# Fitting an antibody to the helical face of FlbT

The binder covers a mostly helical surface of the flagellar biosynthesis repressor FlbT from Betaproteobacteria, where a phenylalanine and several aliphatic side chains lie among polar and acidic ones.

Target sequence: MSLKISLKAGERIFVGGAVIQNGPTPCEFLIHNDVPLLREKDILNEDEATSHCRRIQLCVQLMYMDRPNLTGYQKKYAQLVDELLIAAPSTASFVADINHHLAFGEYYHAIKSAKRLVAYEEELIRHAQST

Starting antibody Fv: VH: EVQLQESGPSLVKPSQTLSLTCSVTGDSITSGAWSWIRKFPGNKLEYMGYINSDGNTGYHPSLKSRISITRDTSKNQHYLQLSSVTTEDTATYYCANLYDGYWGEGTLVTVSA VL: DIVLTQSPATLSVTPGDSVSLSCRASQSVSIFLHWYQQKSHESPRLLIKYTSIRESGIPSRFSGSGSGTDFTLSINSVETEDFGMYFCQQLVTASITFGGGTKLEIK

Predicted structure:
Amino acid sequence: MSLKISLKAGERIFVGGAVIQNGPTPCEFLIHNDVPLLREKDILNEDEATSHCRRIQLCVQLMYMDRPNLTGYQKKYAQLVDELLIAAPSTASFVADINHHLAFGEYYHAIKSAKRLVAYEEELIRHAQST
Amino acid sequence: EVQLQESGPSLVKPSQTLSLTCSVTGDSITSGAWSWIRKFPGNKLEYMGYINSDGNTGYHPSLKSRISITRDTSKNQHYLQLSSVTTEDTATYYCANLYDGYWGEGTLVTVSA
Amino acid sequence: DIVLTQSPATLSVTPGDSVSLSCRASQSVSIFLHWYQQKSHESPRLLIKYTSIRESGIPSRFSGSGSGTDFTLSINSVETEDFGMYFCQQLVTASITFGGGTKLEIK
Repeated sequence: MSLKISLKAGERIFVGGAVIQNGPTPCEFLIHNDVPLLREKDILNEDEATSHCRRIQLCVQLMYMDRPNLTGYQKKYAQLVDELLIAAPSTASFVADINHHLAFGEYYHAIKSAKRLVAYEEELIRHAQST
Repeated sequence: EVQLQESGPSLVKPSQTLSLTCSVTGDSITSGAWSWIRKFPGNKLEYMGYINSDGNTGYHPSLKSRISITRDTSKNQHYLQLSSVTTEDTATYYCANLYDGYWGEGTLVTVSA
Repeated sequence: DIVLTQSPATLSVTPGDSVSLSCRASQSVSIFLHWYQQKSHESPRLLIKYTSIRESGIPSRFSGSGSGTDFTLSINSVETEDFGMYFCQQLVTASITFGGGTKLEIK
């Protein structure tokens, strides 16, 4: 089964452990085998990590994308999670899912779980602002 | 109902390779991560390693030079190989899904000259 | 690696007693600490996941508490089927370790 990938100029993609950045023109290519894939929209930039849960997502992402610094990201992740669970105990199930995937090297699924945590954080913020 | 069953030889000679099979029924081994754990005489548990849903492995650093975990998804089985065994590898070996808390019955492997 | 230290090593009690088993981690494991029971000639049985969540089918007399480095498994009114080994296990990223166990035995 082949997956067709279209990239904009300069767009990044994570494929099978490699971070690829497209050149100055749009491109298309096929991926012929089943490999982990993370599109630009799923890659969080440091300047976008403006909330507590977005900082958690960034740590999870960097554990996968910046392997030489894995231990540092693991420690920062643990600190951020401790702070989160104290402030918002209702996030525990989301954090549990992230931790399960991280424990078994399933980084794509861990990032997707972290995005669900961010979405939940946004709901909590909206609810607090509307009261 | 998820069931796990270990199988393989109960006696292995020093310097040989220990080979065990975990047969899983009631769930696909591609749906999660599957682990090998051993219990030494004296009730000490040691986590050995896993194979995850993507087929990637992770091993305890003390075993990394000797351990291999593989799978056959068509048979719904995963396998442990531990090379260059010594008497210190005598233990009960379990396969498990640690997220859901499912464990096999365990199989005692004795390493003896 | 994260070392889990369980105490006491052995706890001798009479059925009906309430007990607490301790697990201490060498560094924070947040809430990612599980408790297992293992009876003689049986495989481990998951009792409590993520510090305090009882697994389905586990009696309400079992409860867990703690966070970070200090964790407790409590058994309110021990029954005869509760005697056996109890292990804690941490699951933090790629680090998985078990405690040395506490033997719960009849006095």

All structures and outcomes here are model predictions, and experiments might show something different. Binder residues are labelled heavy or light, and numbering is sequential along each chain.

At the start, heavy Ala33, Tyr50 and Leu98 and light Leu91 and Ile96 surround target Phe104. The binder's CDR-H2 loop meets target Glu106, while CDR-L1 lies along target Val81, Asp82 and Leu85. Each round is built on and compared with the reference, the best design so far.

## Round 1

What's the likely effect of heavy Gly32→Pro with light Leu91→Phe/Ile96→Val?

Result: Likely a large loss in binding, so the starting design remains the reference. Both CDR-L3 positions originally touch target Phe104, but the variant cannot be placed reliably. Reshaping that pocket could be responsible, as could a proline constraining CDR-H1.

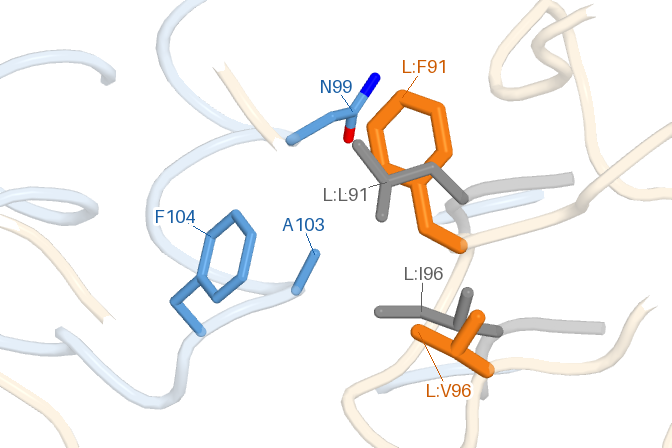
Light Leu91→Phe/Ile96→Val, with old side chains gray, new ones orange, and target Asn99, Ala103 and Phe104 blue. Throughout, dashed lines are the polar contacts of just the one model drawn; the discussion ignores those that don't recur across predictions.

## Round 2

Assume heavy Ser53→Thr/Tyr99→Arg and light Ser30→Thr/Ala94→Thr are introduced. Is binding predicted to drop?

Result: No, it is predicted to stay level, and the reference stands. Heavy Arg99 replaces a hydrogen bond to target Asp97 with a salt bridge, and heavy Thr53 keeps the bonds to target Glu106. Light Thr94 gains a hydrogen bond to target Gln74, while light position 30 loses one to target Asp82. These changes may cancel.

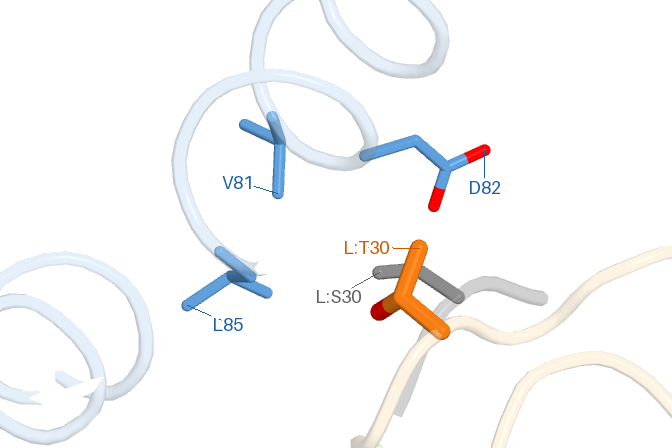
Light Ser30→Thr beside target Val81, Asp82 and Leu85.

## Round 3

Does heavy Ser53→Thr/Tyr99→Arg with light Val92→Leu/Ala94→Thr weaken the interaction?

Result: No, the predicted interaction tightens, and all four swaps enter the reference. In CDR-L3, light Val92 only grazes target Asn99, whereas the longer leucine reaches target Tyr77. Light Thr93 and Thr94 both gain hydrogen bonds to target Gln74. Covering the aromatic ring plausibly helps, although this variant also differs from round 2 in keeping light Ser30.

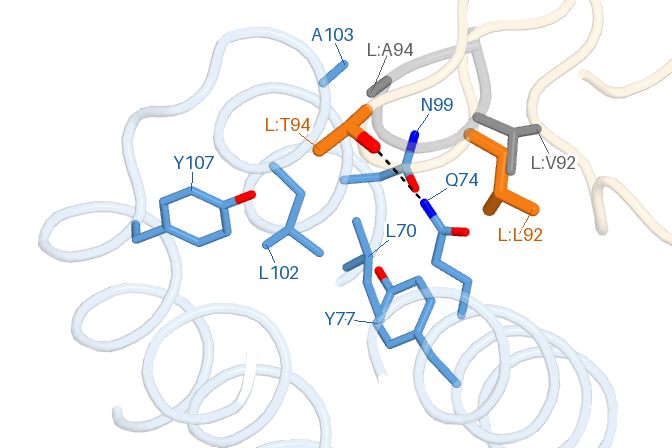
Light Val92→Leu/Ala94→Thr near target Gln74, Tyr77 and Asn99.

## Round 4

Compared with the reference, does heavy Ser35→Asp/Tyr50→Trp improve binding?

Result: No, predicted binding declines, and neither swap is kept. Both new side chains touch target Phe104, but the tyrosine's hydrogen bond to the target Gly105 backbone disappears, and heavy Leu98 loses contact with target Phe104. A bulkier ring, or a charge beside a hydrophobic group, may disturb the pocket.

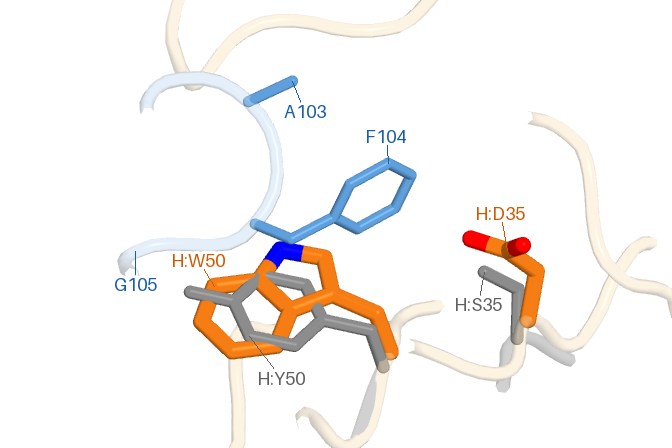
Heavy Ser35→Asp/Tyr50→Trp around target Ala103, Phe104 and Gly105.

## Round 5

What's the likely effect of light Ser30→Thr/Thr94→Pro?

Result: Likely no real change, so the reference holds. Light Thr30 rests against target Ala78, Val81 and Asp82, and light Pro94 against target Leu70 and Gln74. Both positions give up hydrogen bonds, as does neighbouring light Thr93, which may offset the added packing.

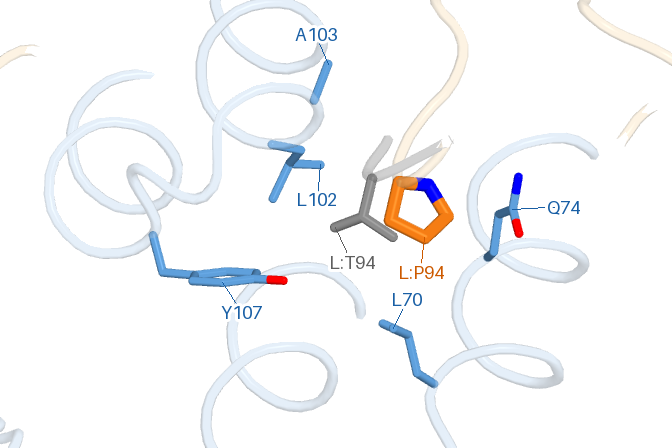
Light Thr94→Pro near target Leu70, Gln74 and Leu102.

## Round 6

Suppose light Ser30→Thr/Leu91→Thr is introduced. Is binding predicted to drop?

Result: No, it is predicted to rise, and both swaps are carried forward. Light Thr91 trades leucine's packing against target Ala103 and Phe104 for a side-chain hydrogen bond to target Asn99, whose amide suits a hydroxyl partner. Heavy Arg99 now reaches target Phe104 and the His100 backbone. Light Thr30 packs as in round 5, which points toward light Thr91 as the helpful swap without isolating it.

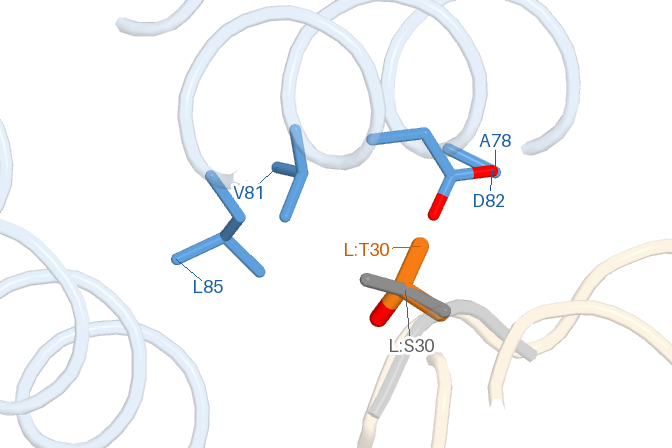
Light Ser30→Thr alongside target Ala78, Val81 and Asp82.

## Round 7

Does light Thr93→Asn/Ile96→Val weaken the interaction?

Result: Yes, the modelled interaction weakens sharply, and the pair is dropped. Light Asn93 lacks threonine's contact with target Met63 and its hydrogen bond to target Gln74. Light Val96, one carbon shorter than isoleucine, no longer holds target Phe104. Heavy Arg99 also loses contacts, including a salt bridge to target Glu106, suggesting that the disturbance spreads beyond CDR-L3.

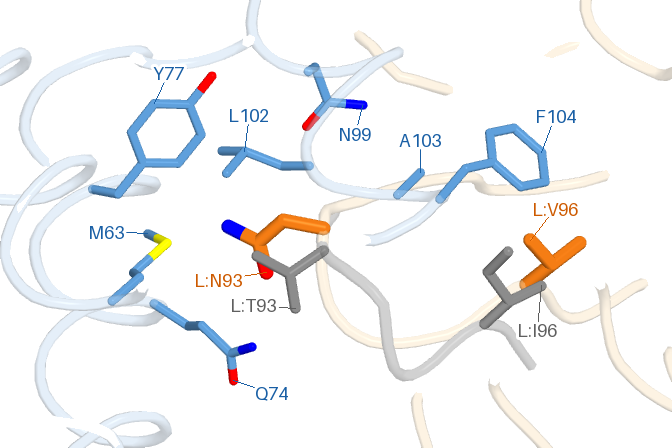
Light Thr93→Asn/Ile96→Val with target Met63, Gln74 and Phe104.

## Round 8

Against the reference, does heavy Tyr50→Pro/Arg99→Gly with light Ser28→Thr/Ile31→Met improve binding?

Result: No, predicted binding falls steeply, leaving the reference unchanged. No dependable arrangement of the complex emerges. The heavy swaps remove two large side chains from target Phe104, along with the salt bridge to target Glu106. That is a plausible cause, but the CDR-L1 swaps facing target Asp82 and Leu85 may contribute.

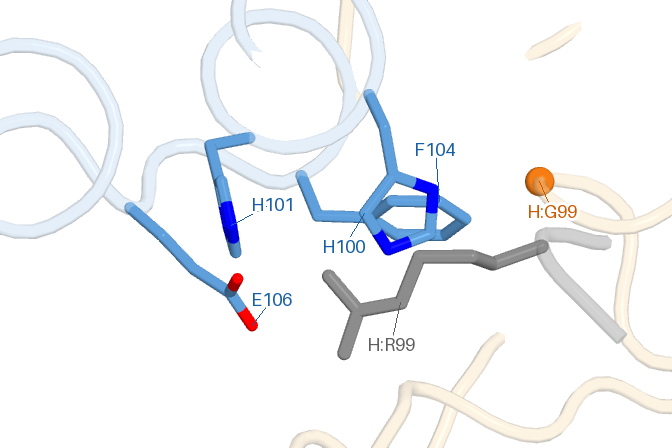
Heavy Arg99→Gly near target His100, Phe104 and Glu106.

## Round 9

What's the likely effect of light Thr30→Leu/Thr91→Asn/Thr93→Gln?

Result: Likely a large loss in binding, so the threonines stay. In the reference they meet target Val81, Asn99 and Gln74, respectively. Each replacement is longer and might crowd these helices, though the variant's position is too uncertain to show it.

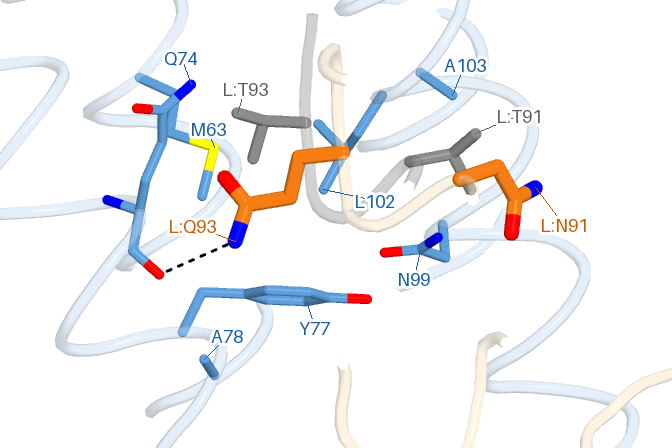
Light Thr91→Asn/Thr93→Gln near target Met63, Gln74 and Asn99.

## Round 10

Assume light Phe32→Leu/Thr51→Ala/Ser95→Gln is introduced. Is binding predicted to drop?

Result: No, it is predicted to rise, and this becomes the reference. Light Leu32 keeps contact with target Asn99 but leaves target Val95, while light Ile31 gains target Ala92 and Val95. Removing the ring may let CDR-L1 settle against that helix. Light position 51 still makes no lasting contact, and light position 95 still only brushes target Gln74, so their contributions are unclear.

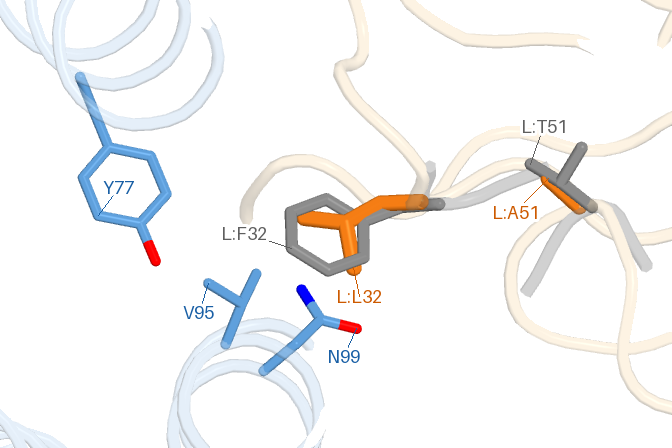
Light Phe32→Leu/Thr51→Ala with target Tyr77, Val95 and Asn99.

## Round 11

Does heavy Tyr50→Thr with light Leu32→Thr weaken the interaction?

Result: Yes, it is predicted to weaken greatly, and both swaps are discarded. Light Thr32 and Thr30 gain hydrogen bonds to target Asn99, and heavy Thr50 still touches target Phe104. However, heavy Asn52 and Thr53 lose their grip on target Glu106. The tyrosine may help position CDR-H2, a role that new bonds elsewhere would not replace.

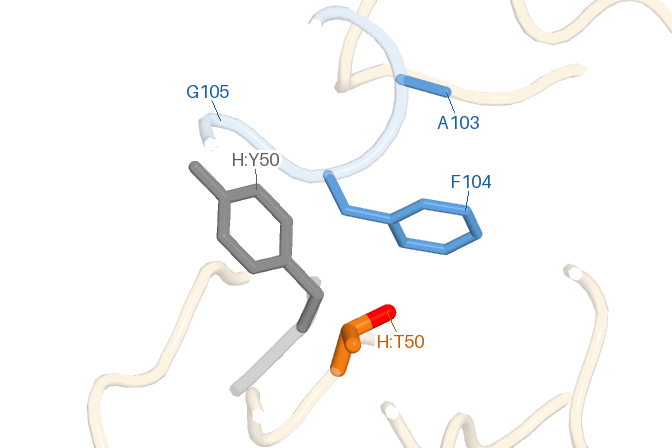
Heavy Tyr50→Thr beside target Ala103, Phe104 and Gly105.

## Round 12

Compared with the reference, does heavy Ala33→Leu/Tyr50→Leu with light Gln95→Leu bind better?

Result: No, computed binding is far weaker, and the reference stands. Heavy Ala33 and Tyr50 both line the pocket for target Phe104, whereas light Gln95 hardly meets the target. Enlarging one wall and removing the ring from another may spoil the fit, but there is no trustworthy structure to confirm this.

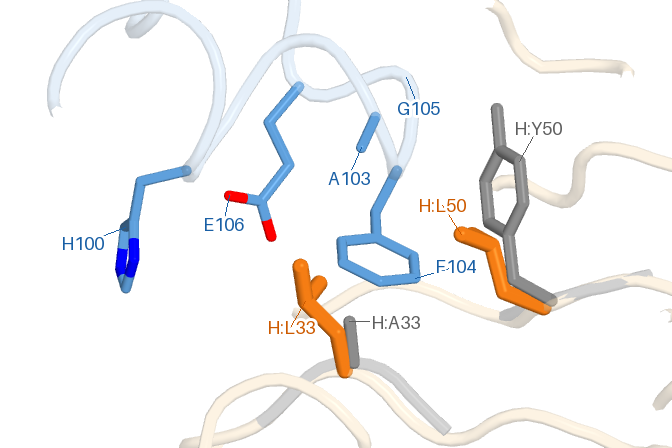
Heavy Ala33→Leu/Tyr50→Leu, overlaid on the reference's pose, near target His100, Phe104 and Glu106.

## Round 13

What's the likely effect of heavy Tyr50→Phe with light Ile31→Met/Tyr50→Ser/Leu92→Ala?

Result: Likely a large loss in binding, so nothing is kept. Light Ala92 cannot reach target Tyr77 and Ala78 as leucine does, and light Ser50 in CDR-L2 gives up most of tyrosine's contact with target Ala96 and Asn99. Heavy Phe50 and light Met31 still touch the target, but heavy Arg99 loses its salt bridge and other contacts. The two shortened side chains may leave the helices poorly covered.

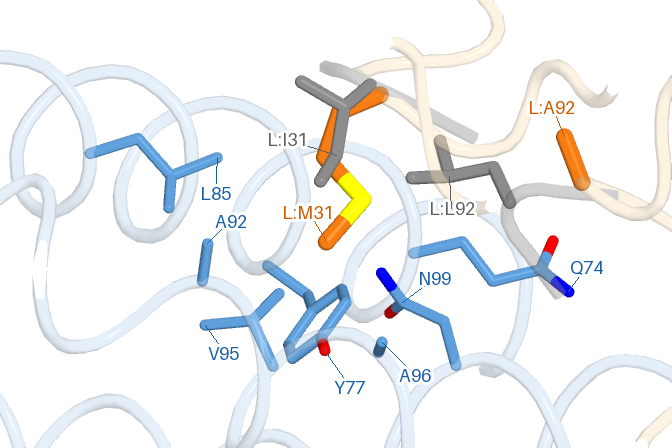
Light Ile31→Met/Leu92→Ala with target Tyr77, Leu85 and Val95.

## Round 14

Suppose heavy Tyr50→Gln/Leu98→Lys is introduced. Is binding predicted to drop?

Result: Yes, it is predicted to drop severely, and the reference holds. Both original side chains press against target Phe104. An amide and a charged amine probably make a poorer lining for that ring, although the variant yields no reliable contacts to examine.

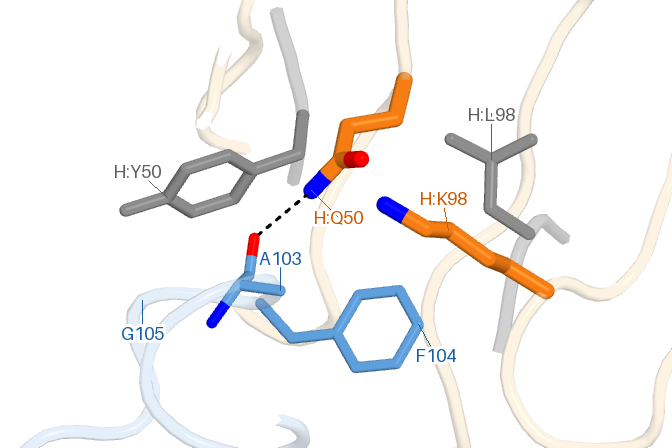
Heavy Tyr50→Gln/Leu98→Lys around target Ala103, Phe104 and Gly105.

## Round 15

Does heavy Tyr50→Asn/Arg99→Ile with light Tyr50→Phe weaken the interaction?

Result: Yes, the predicted interaction is much weaker, and the swaps are set aside. The complex is too uncertain to reveal why. Isoleucine in CDR-H3 cannot reproduce arginine's salt bridge to target Glu106, and asparagine offers target Phe104 less surface than tyrosine, so either could matter. The light swap removes a hydroxyl but keeps the ring.

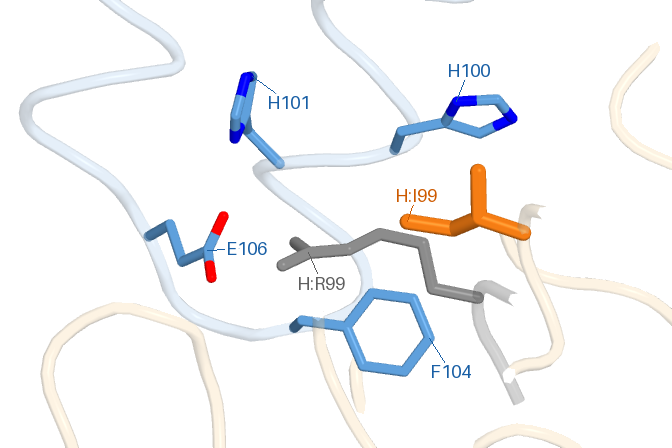
Heavy Arg99→Ile near target His100, Phe104 and Glu106.

## Round 16

Against the reference, does heavy Thr53→Ser with light Leu32→Phe/Thr94→Ala improve binding?

Result: No, predicted binding declines, and these reversions are not kept. Heavy Ser53 retains the hydrogen bonds to target Glu106, but light Ala94 loses threonine's contact with target Phe104. Light Phe32 regains target Val95 while light Ile31 loses target Ala92 and Val95. This mirrors round 10, supporting the idea that the ring obstructs its neighbour.

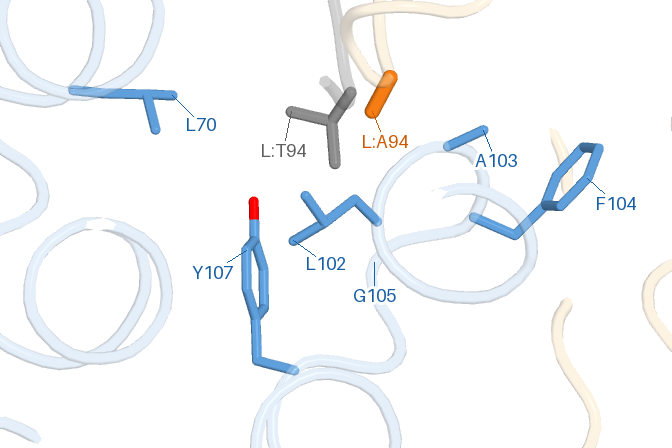
Light Thr94→Ala near target Leu102, Ala103 and Phe104.

## What FlbT asks of a binder

The best design comes from round 10. Its interface is confidently modelled, and its predicted binding is far better than the starting design's. It carries heavy Ser53→Thr/Tyr99→Arg and light Ser30→Thr/Phe32→Leu/Thr51→Ala/Leu91→Thr/Val92→Leu/Ala94→Thr/Ser95→Gln.

Final sequence: VH: EVQLQESGPSLVKPSQTLSLTCSVTGDSITSGAWSWIRKFPGNKLEYMGYINTDGNTGYHPSLKSRISITRDTSKNQHYLQLSSVTTEDTATYYCANLRDGYWGEGTLVTVSA VL: DIVLTQSPATLSVTPGDSVSLSCRASQSVTILLHWYQQKSHESPRLLIKYASIRESGIPSRFSGSGSGTDFTLSINSVETEDFGMYFCQQTLTTQITFGGGTKLEIK

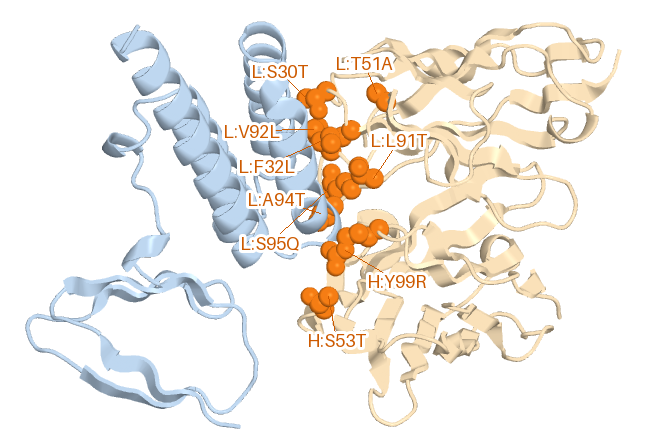
The whole final complex, with the target pale blue, the binder pale orange and side chains that differ from the start as orange spheres.

Because the swaps come in groups, preferences at single positions are inferences. The predictions favor a snug, largely hydrophobic pocket for target Phe104, formed by small heavy Ala33, aromatic heavy Tyr50, aliphatic heavy Leu98 and light Ile96, and light Thr94. Beside it, they favor a hydroxyl at heavy 53 and arginine at heavy 99 to engage target Glu106.

Along the helices, they favor compact hydrogen-bonding side chains: light Ser28 for target Asp82, light Thr91 for target Asn99 and light Thr93 for target Gln74. Packing comes from light Thr30 on target Val81, light Leu92 on target Tyr77, light Tyr50 on target Ala96 and light Ile31 on target Leu85, Ala92 and Val95, with light Leu32 apparently leaving it room.

The predictions disfavor combinations that replace heavy Tyr50 or Arg99, put charge or extra bulk inside the pocket, shorten light Leu92 or Ile96, or lengthen the light-chain threonines facing the helices. New contacts tend to accompany better predicted binding only while the hold on target Phe104 and Glu106 survives.